The target is a NUDIX hydrolase from Alphaproteobacteria. Its binding site spans strands bearing Gly39, Arg77, Tyr88 and Leu90, loops bearing Arg31 and Trp125, and a helix bearing Ser126.

Target: MDGADRPVVGVGVVVLRGDDVLLVRRGEPPRKDQWSIPGGKQERGETVRDAARREIREETGVEIALIGLVDVVDGIRRDATGATVSHYTLIDFAAEWVSGEAVAGDDAAEARWTPLDGLDDYRLWSETRRIIAAAAAMRDDARGRRGGSP

Starting design, a 71-residue minibinder with three helices: NSVKTYSGMIAEMQELYEEWTAEIARMLEEGEISRETAREEFEELIRQAENFGSTEGIAAAREAMRKRGLI

Structure prediction before any mutation:
Amino acid sequence: MDGADRPVVGVGVVVLRGDDVLLVRRGEPPRKDQWSIPGGKQERGETVRDAARREIREETGVEIALIGLVDVVDGIRRDATGATVSHYTLIDFAAEWVSGEAVAGDDAAEARWTPLDGLDDYRLWSETRRIIAAAAAMRDDARGRRGGSP
Amino acid sequence: NSVKTYSGMIAEMQELYEEWTAEIARMLEEGEISRETAREEFEELIRQAENFGSTEGIAAAREAMRKRGLI
Repeated sequence: MDGADRPVVGVGVVVLRGDDVLLVRRGEPPRKDQWSIPGGKQERGETVRDAARREIREETGVEIALIGLVDVVDGIRRDATGATVSHYTLIDFAAEWVSGEAVAGDDAAEARWTPLDGLDDYRLWSETRRIIAAAAAMRDDARGRRGGSP
Repeated sequence: NSVKTYSGMIAEMQELYEEWTAEIARMLEEGEISRETAREEFEELIRQAENFGSTEGIAAAREAMRKRGLI
């Protein structure tokens, strides 16, 4: 199977626990020490939702319940001849923490529960901030419909 | 390239746009490409950064163009 000629599917997950979101810090180049949401590559034979659950477990040690799909983002880079040299399809989910202590796996330097109102301290990429906000809103809407009864 | 993590995919794309901006600027300053060619390259970079949602990549490319009188 020649994966070099096909998009690589990555899944990212906004894992929420109360007023916190789970962030990971990169342990290696490029952009060592940059914070982001956890996630990783979809493997052959997985649904994107199974990949999300697996990657969060592997990278952070926690179990999650998926809330929904937040967005799909295309990362495409072409060179001067018009040839595609990098191509990601990034699928972003919202999820709630279910169990487990956040402990960075081999692929991350740190995993940290971070207050949603403290994200400015982390210099997150603009799209990451947008996806986190959208995920939190999605979770809040779902809870308001089910648990907001007087 | 064996990027395994979502954060690594994001980081790679951010680096690619930054490297691309710097390379266009260098080639223009060294006379390797014309001003018209540099403008076309920056505009293509901006289109790709828009597809990715990188407001940082767009802003950096536009600032590089502004400093050089391309916009």

All structures and effects of substitutions here are computed rather than measured. Each variant is compared with its parent, the best design so far. Substitutions are always in the binder, and the partners they touch are in the target.

## Variant 1: positions 12, 20 and 41

Glu12, in helix 1, hydrogen-bonds to target Ser86 and Tyr88, Trp20 rests on Arg77, and Glu41, in helix 2, grazes Ala80. If only predicted gains in binding count, does E12H with W20R and E41Q qualify?

It does, and becomes the parent. His12 keeps the Tyr88 bond, Gln41 still grazes Ala80, and Arg20 lies against Ala80 and the like-charged Arg77. Binder Phe52 gains contact with Val73 and Leu90. Tighter packing may help, but no substitution can be singled out.

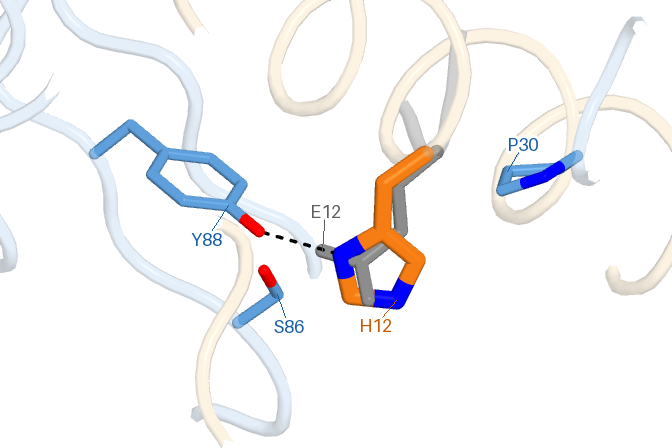
E12H near target Ser86 and Tyr88, with the old side chain gray, the new one orange and target residues blue. Throughout, dashed lines are the polar contacts of just the one model drawn; the text counts only contacts that most of the models share.

## Variant 2: positions 15 and 20

In helix 1, Glu15 touches target Pro30, while Arg20 meets Arg77 and Ala80. Would you expect E15S with R20I to loosen the binder's hold?

Yes, the predicted hold loosens. Both new side chains only skim the target, and binder Tyr17 loses its hydrogen bond to the Ile76 backbone. Shorter reach may contribute.

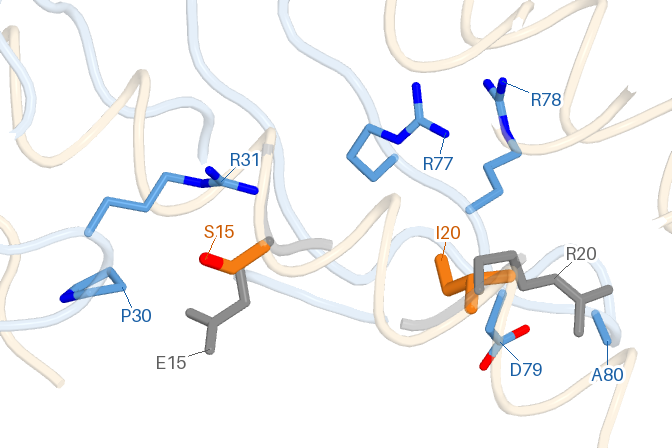
E15S and R20I with target Pro30, Arg31 and Arg77 through Ala80.

## Variant 3: positions 14 and 20

Gln14, in helix 1, lies against target Arg31 and Trp125 and hydrogen-bonds to Gln34. Is Q14R, with R20L beside Arg77, expected to increase affinity?

No, little change is expected. Arg14 keeps the packing but loses the bond and brings positive charge near Arg31. Leu20 touches Arg77 without repulsion, so the effects might cancel.

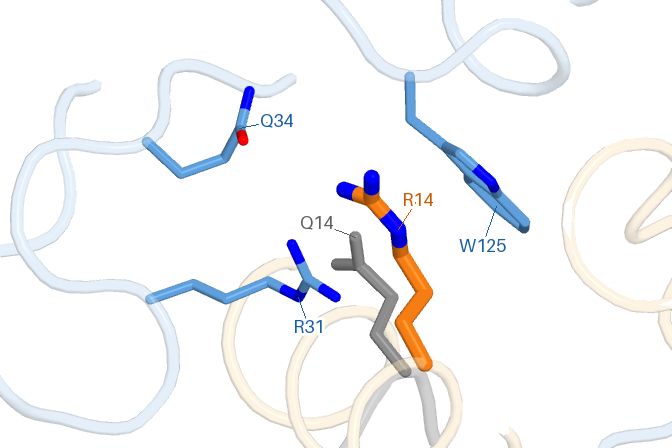
Q14R with target Arg31, Gln34 and Trp125.

## Variant 4: position 55

Thr55, in helix 3, packs against and hydrogen-bonds to target Ser126. Does T55S qualify as an improvement?

No, predicted binding is flat. Serine loses the packing but keeps the hydrogen bonds, suggesting that threonine's methyl group adds little.

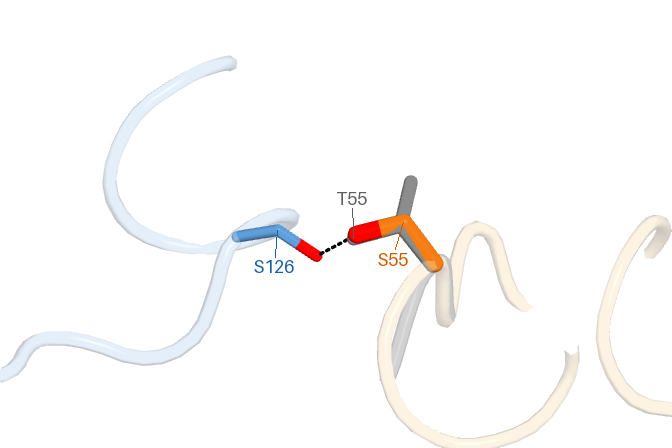
T55S beside target Ser126.

## Variant 5: positions 3, 48 and 56

Val3, in the opening loop, brushes target Lys41 and Tyr88. Gln48, in helix 2, bonds to the Arg78 backbone, and Glu56, in helix 3, to Ser126. Would V3I, Q48K and E56A together loosen the hold?

Yes, the modelled hold is far weaker. Ile3 behaves like valine, but Lys48 only grazes Ile76 and Ala56 makes no lasting contact. Losing polar anchors on two helices probably explains the drop.

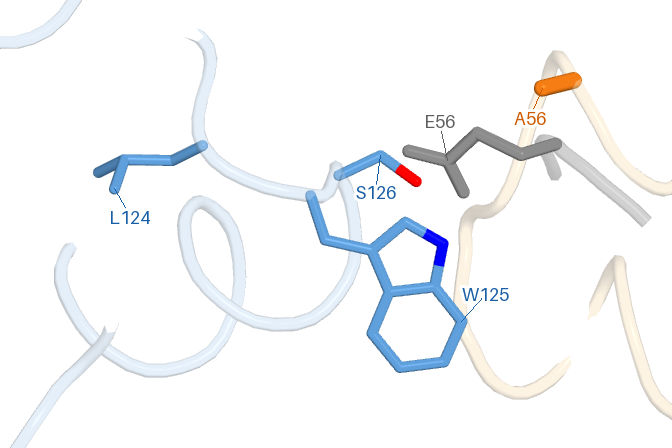
E56A with target Leu124, Trp125 and Ser126.

## Variant 6: positions 7 and 9

In helix 1, Ser7 hydrogen-bonds to target Arg26, and Met9 nestles among Gly10, Lys41, Tyr88 and Leu90. Is S7Q with M9Q expected to raise affinity?

No, a decrease is expected. Gln7 reaches Val24 and the Arg26 backbone, while Gln9 retains only Tyr88 and Leu90. A polar amide may suit this largely nonpolar patch poorly, though either substitution could be responsible.

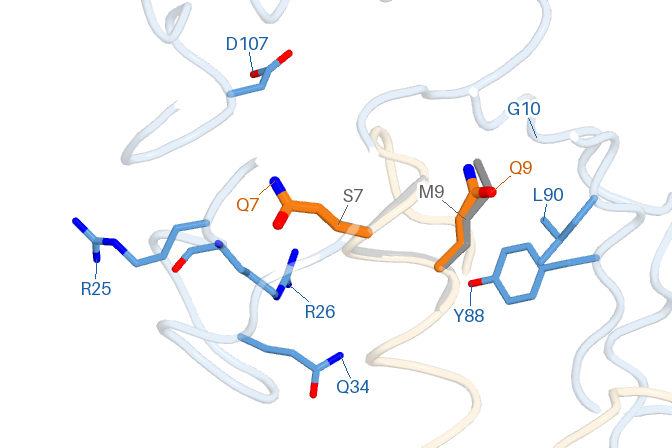
S7Q and M9Q with target Gly10, Arg26, Tyr88 and Leu90.

## Variant 7: position 4

Lys4, in the opening loop, forms a backbone-to-backbone hydrogen bond with target Lys41. Does K4D make the cut?

No, computed binding is about the same. Asp4 keeps that bond and adds a salt bridge to Lys41, but binder Gln14 loses Arg31 and Gln34, perhaps offsetting the gain.

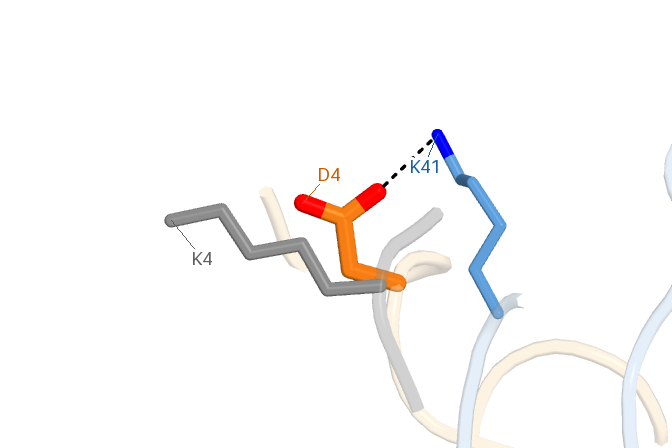
K4D beside target Lys41.

## Variant 8: positions 3 and 54

Val3 skims target Lys41 and Tyr88, and Ser54, in the loop before helix 3, touches Trp125. Would V3P with S54D weaken the grip?

No, the predicted grip tightens, making this the new parent. Pro3 settles against Tyr88, Asp54 hydrogen-bonds to Trp125, and binder Phe52 gains a backbone bond with Asp74. Proline may stiffen its loop and aspartate is a good acceptor, but their contributions are not separated.

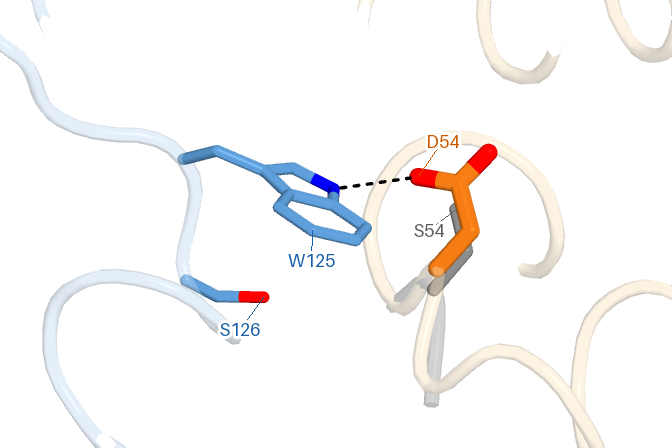
S54D with target Trp125 and Ser126.

## Variant 9: position 49

Ala49, in helix 2, has no lasting contact with the target. Is A49M expected to increase affinity?

Yes, an increase is expected, and it is carried forward. Met49 makes no lasting contact either, yet binder Gln14 gains a bond to Arg31, Leu16 a backbone bond to Arg77, and Tyr17 packing against Ile76. Methionine may reposition helix 1 from within the binder.

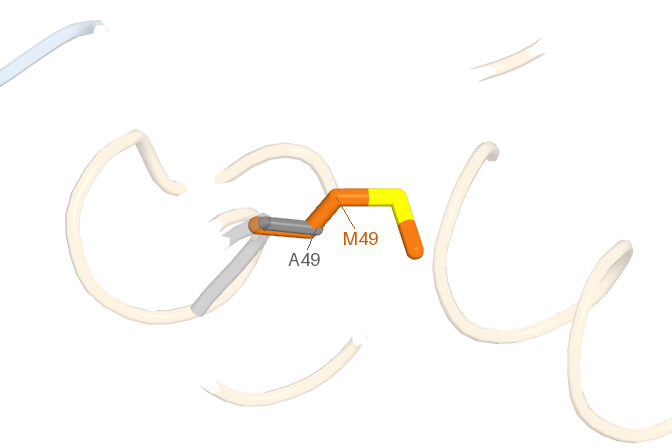
A49M, with no target residue close enough to draw.

## Variant 10: positions 18, 52 and 56

Glu18, in helix 1, forms a salt bridge with target Arg31. Phe52, in helix 2, contacts Asp74, Gly75, Leu90 and Trp125, and Glu56 bonds to Trp125 and Ser126. Do E18D, F52K and E56D together qualify as a gain?

No, predicted binding falls sharply. Asp18 keeps its bridge, but Lys52 retains only Trp125, and Asp56 trades its partners for Arg123. Replacing a well-packed ring with a charge and shortening the acid could both be costly.

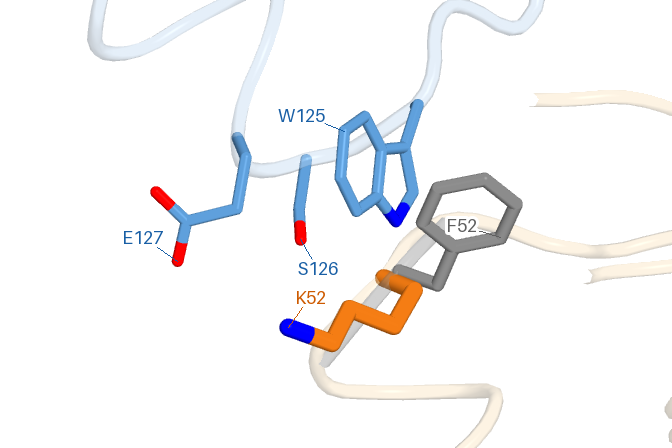
F52K near target Trp125, Ser126 and Glu127, with the old binder overlaid on the new pose.

## Variant 11: position 20

Arg20 lies against target Arg77 and Ala80. Would R20I alone loosen the hold?

Yes, it loosens in the model, despite removing a like-charge pairing. Ile20 keeps only Arg77, and binder Leu16, Tyr17 and Gln48 lose contacts along that strand. Since leucine was tolerated in variant 3, isoleucine's branching near the helix backbone may be the problem.

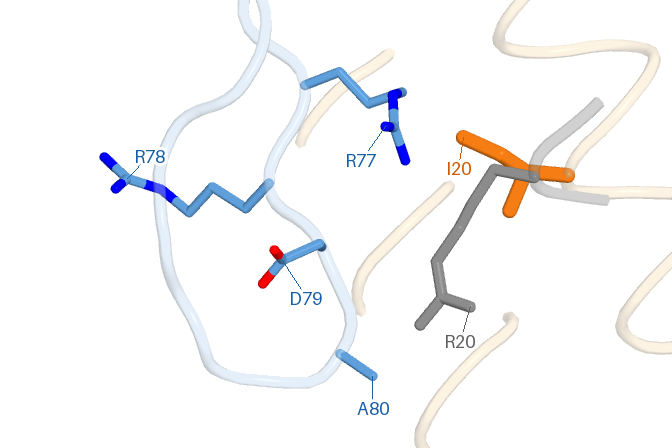
R20I with target Arg77, Arg78, Asp79 and Ala80.

## Variant 12: position 15

Glu15 rests on target Pro30. Is E15F expected to raise affinity?

No, it is expected to stay level. Aromatic rings can stack on proline, but Phe15 finds no steady partner, while binder Glu19 gains a salt bridge to Arg77. The Pro30 contact seems dispensable.

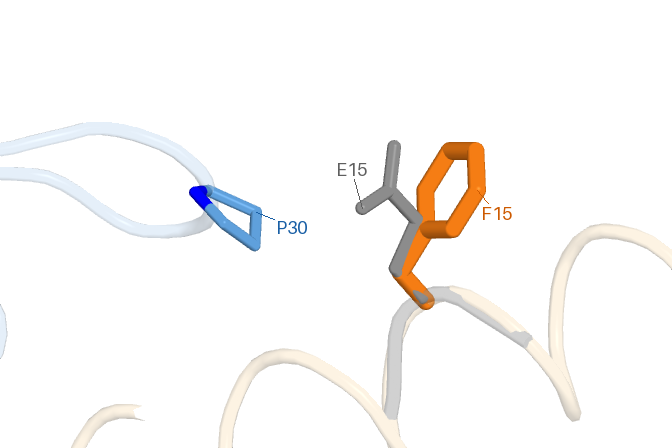
E15F near target Pro30.

## Variant 13: position 15 again

The parent still has Glu15 against target Pro30. Does E15Q earn a place?

No, predicted binding hardly moves. Gln15 keeps the contact, suggesting that the charge matters little here.

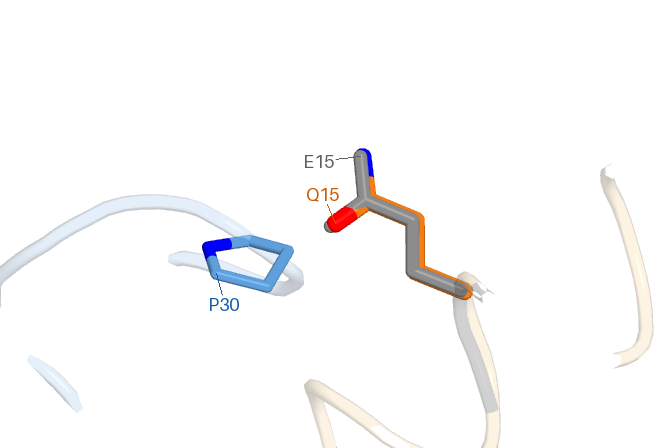
E15Q near target Pro30.

## Variant 14: positions 20, 41 and 54

Arg20 meets target Arg77 and Ala80, Gln41 grazes Ala80, and Asp54 bonds to Trp125. Would restoring the starting residues through R20W, Q41E and D54S loosen the hold?

Yes, the computed hold weakens. Trp20 and Glu41 touch the same partners, but Ser54 merely brushes Trp125, and binder Phe52 loses Leu90. The missing Trp125 bond is a plausible but unproven cause.

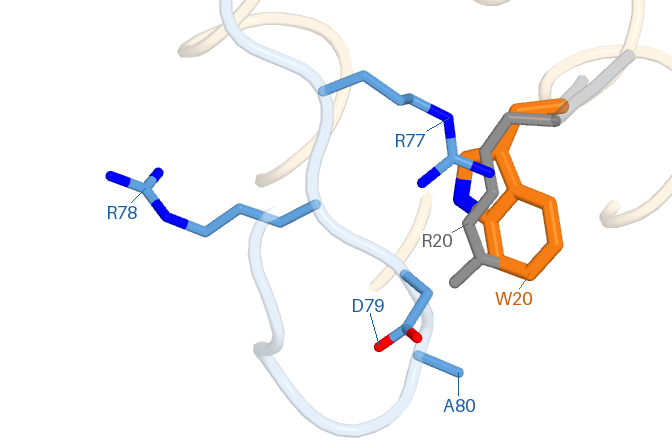
R20W with target Arg77 through Ala80.

## Variant 15: positions 6 and 53

Tyr6, in helix 1, sits among target Val11, Gly12, Ile37, Gly39 and Leu90 and hydrogen-bonds to Asp92. Gly53, in a loop, skims Trp125 through Glu127. Is Y6F with G53K expected to increase affinity?

No, little change is expected. Phe6 fills the pocket without the Asp92 bond. Lys53 forms a salt bridge with Asp71 but approaches the like-charged Arg130. The hydroxyl may be dispensable, or lysine may compensate.

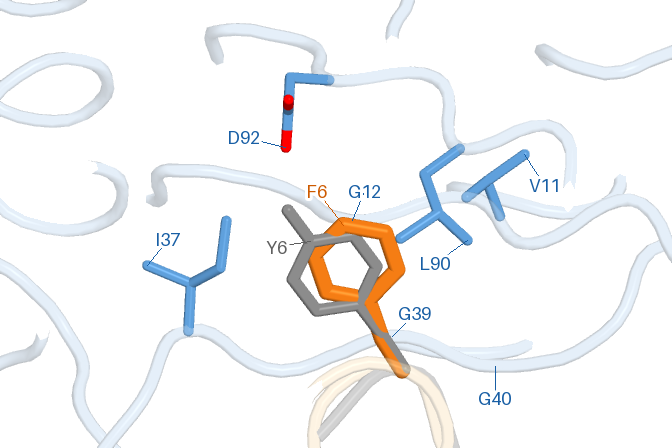
Y6F with target Val11, Ile37, Gly39, Leu90 and Asp92.

## Variant 16: positions 6 and 52

Tyr6 occupies its pocket and bonds to the target Gly39 backbone, while Phe52 reaches Asp74, Gly75, Leu90 and Trp125. Does Y6S with F52Q qualify as an improvement?

No, predicted binding drops steeply. Ser6 retains only Gly39, and Gln52 loses Leu90 and Trp125. Both rings are gone, so lost hydrophobic packing is the likely cause.

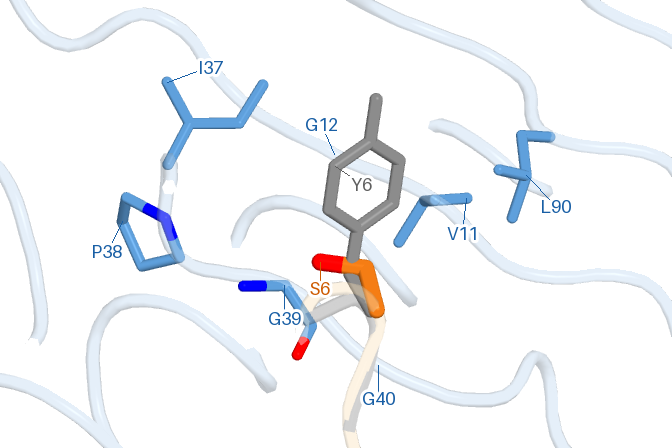
Y6S with target Val11, Ile37, Gly39 and Leu90.

## What this target wants

The best design is variant 9, carrying V3P, E12H, W20R, E41Q, A49M and S54D. Its interface is modelled with confidence, and it is predicted to bind far better than the start.

Final design: NSPKTYSGMIAHMQELYEERTAEIARMLEEGEISRETAREQFEELIRQMENFGDTEGIAAAREAMRKRGLI

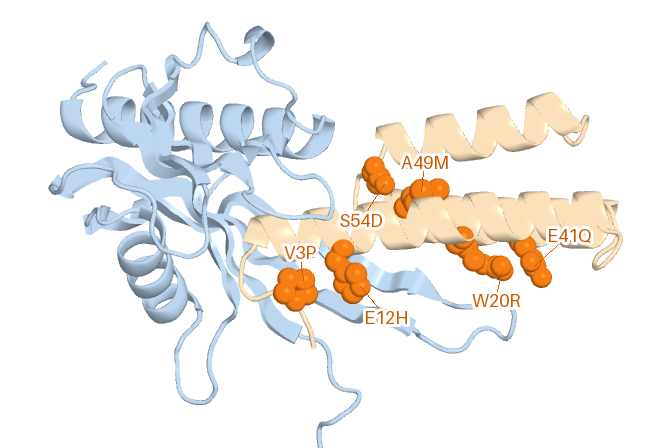
The final complex, with the target pale blue, the binder pale orange and the changed side chains as orange spheres.

The predictions favor aromatic rings at binder positions 6 and 52 and methionine at 9, all packed around target Leu90. Around these they favor hydrogen-bonding side chains: Gln48 for the Arg78 backbone, Asp54 for Trp125 and Glu56 for Ser126. Most of this evidence comes from combined substitutions, as does the support for Pro3 and His12 against Tyr88. Met49 helps on its own, apparently indirectly.

Binder positions 4, 15 and 55 tolerate the isolated changes tried. The predictions argue against isoleucine at 20, polar replacements for the hydrophobic anchors, and shortening Glu56. A new salt bridge is no guarantee of better predicted binding.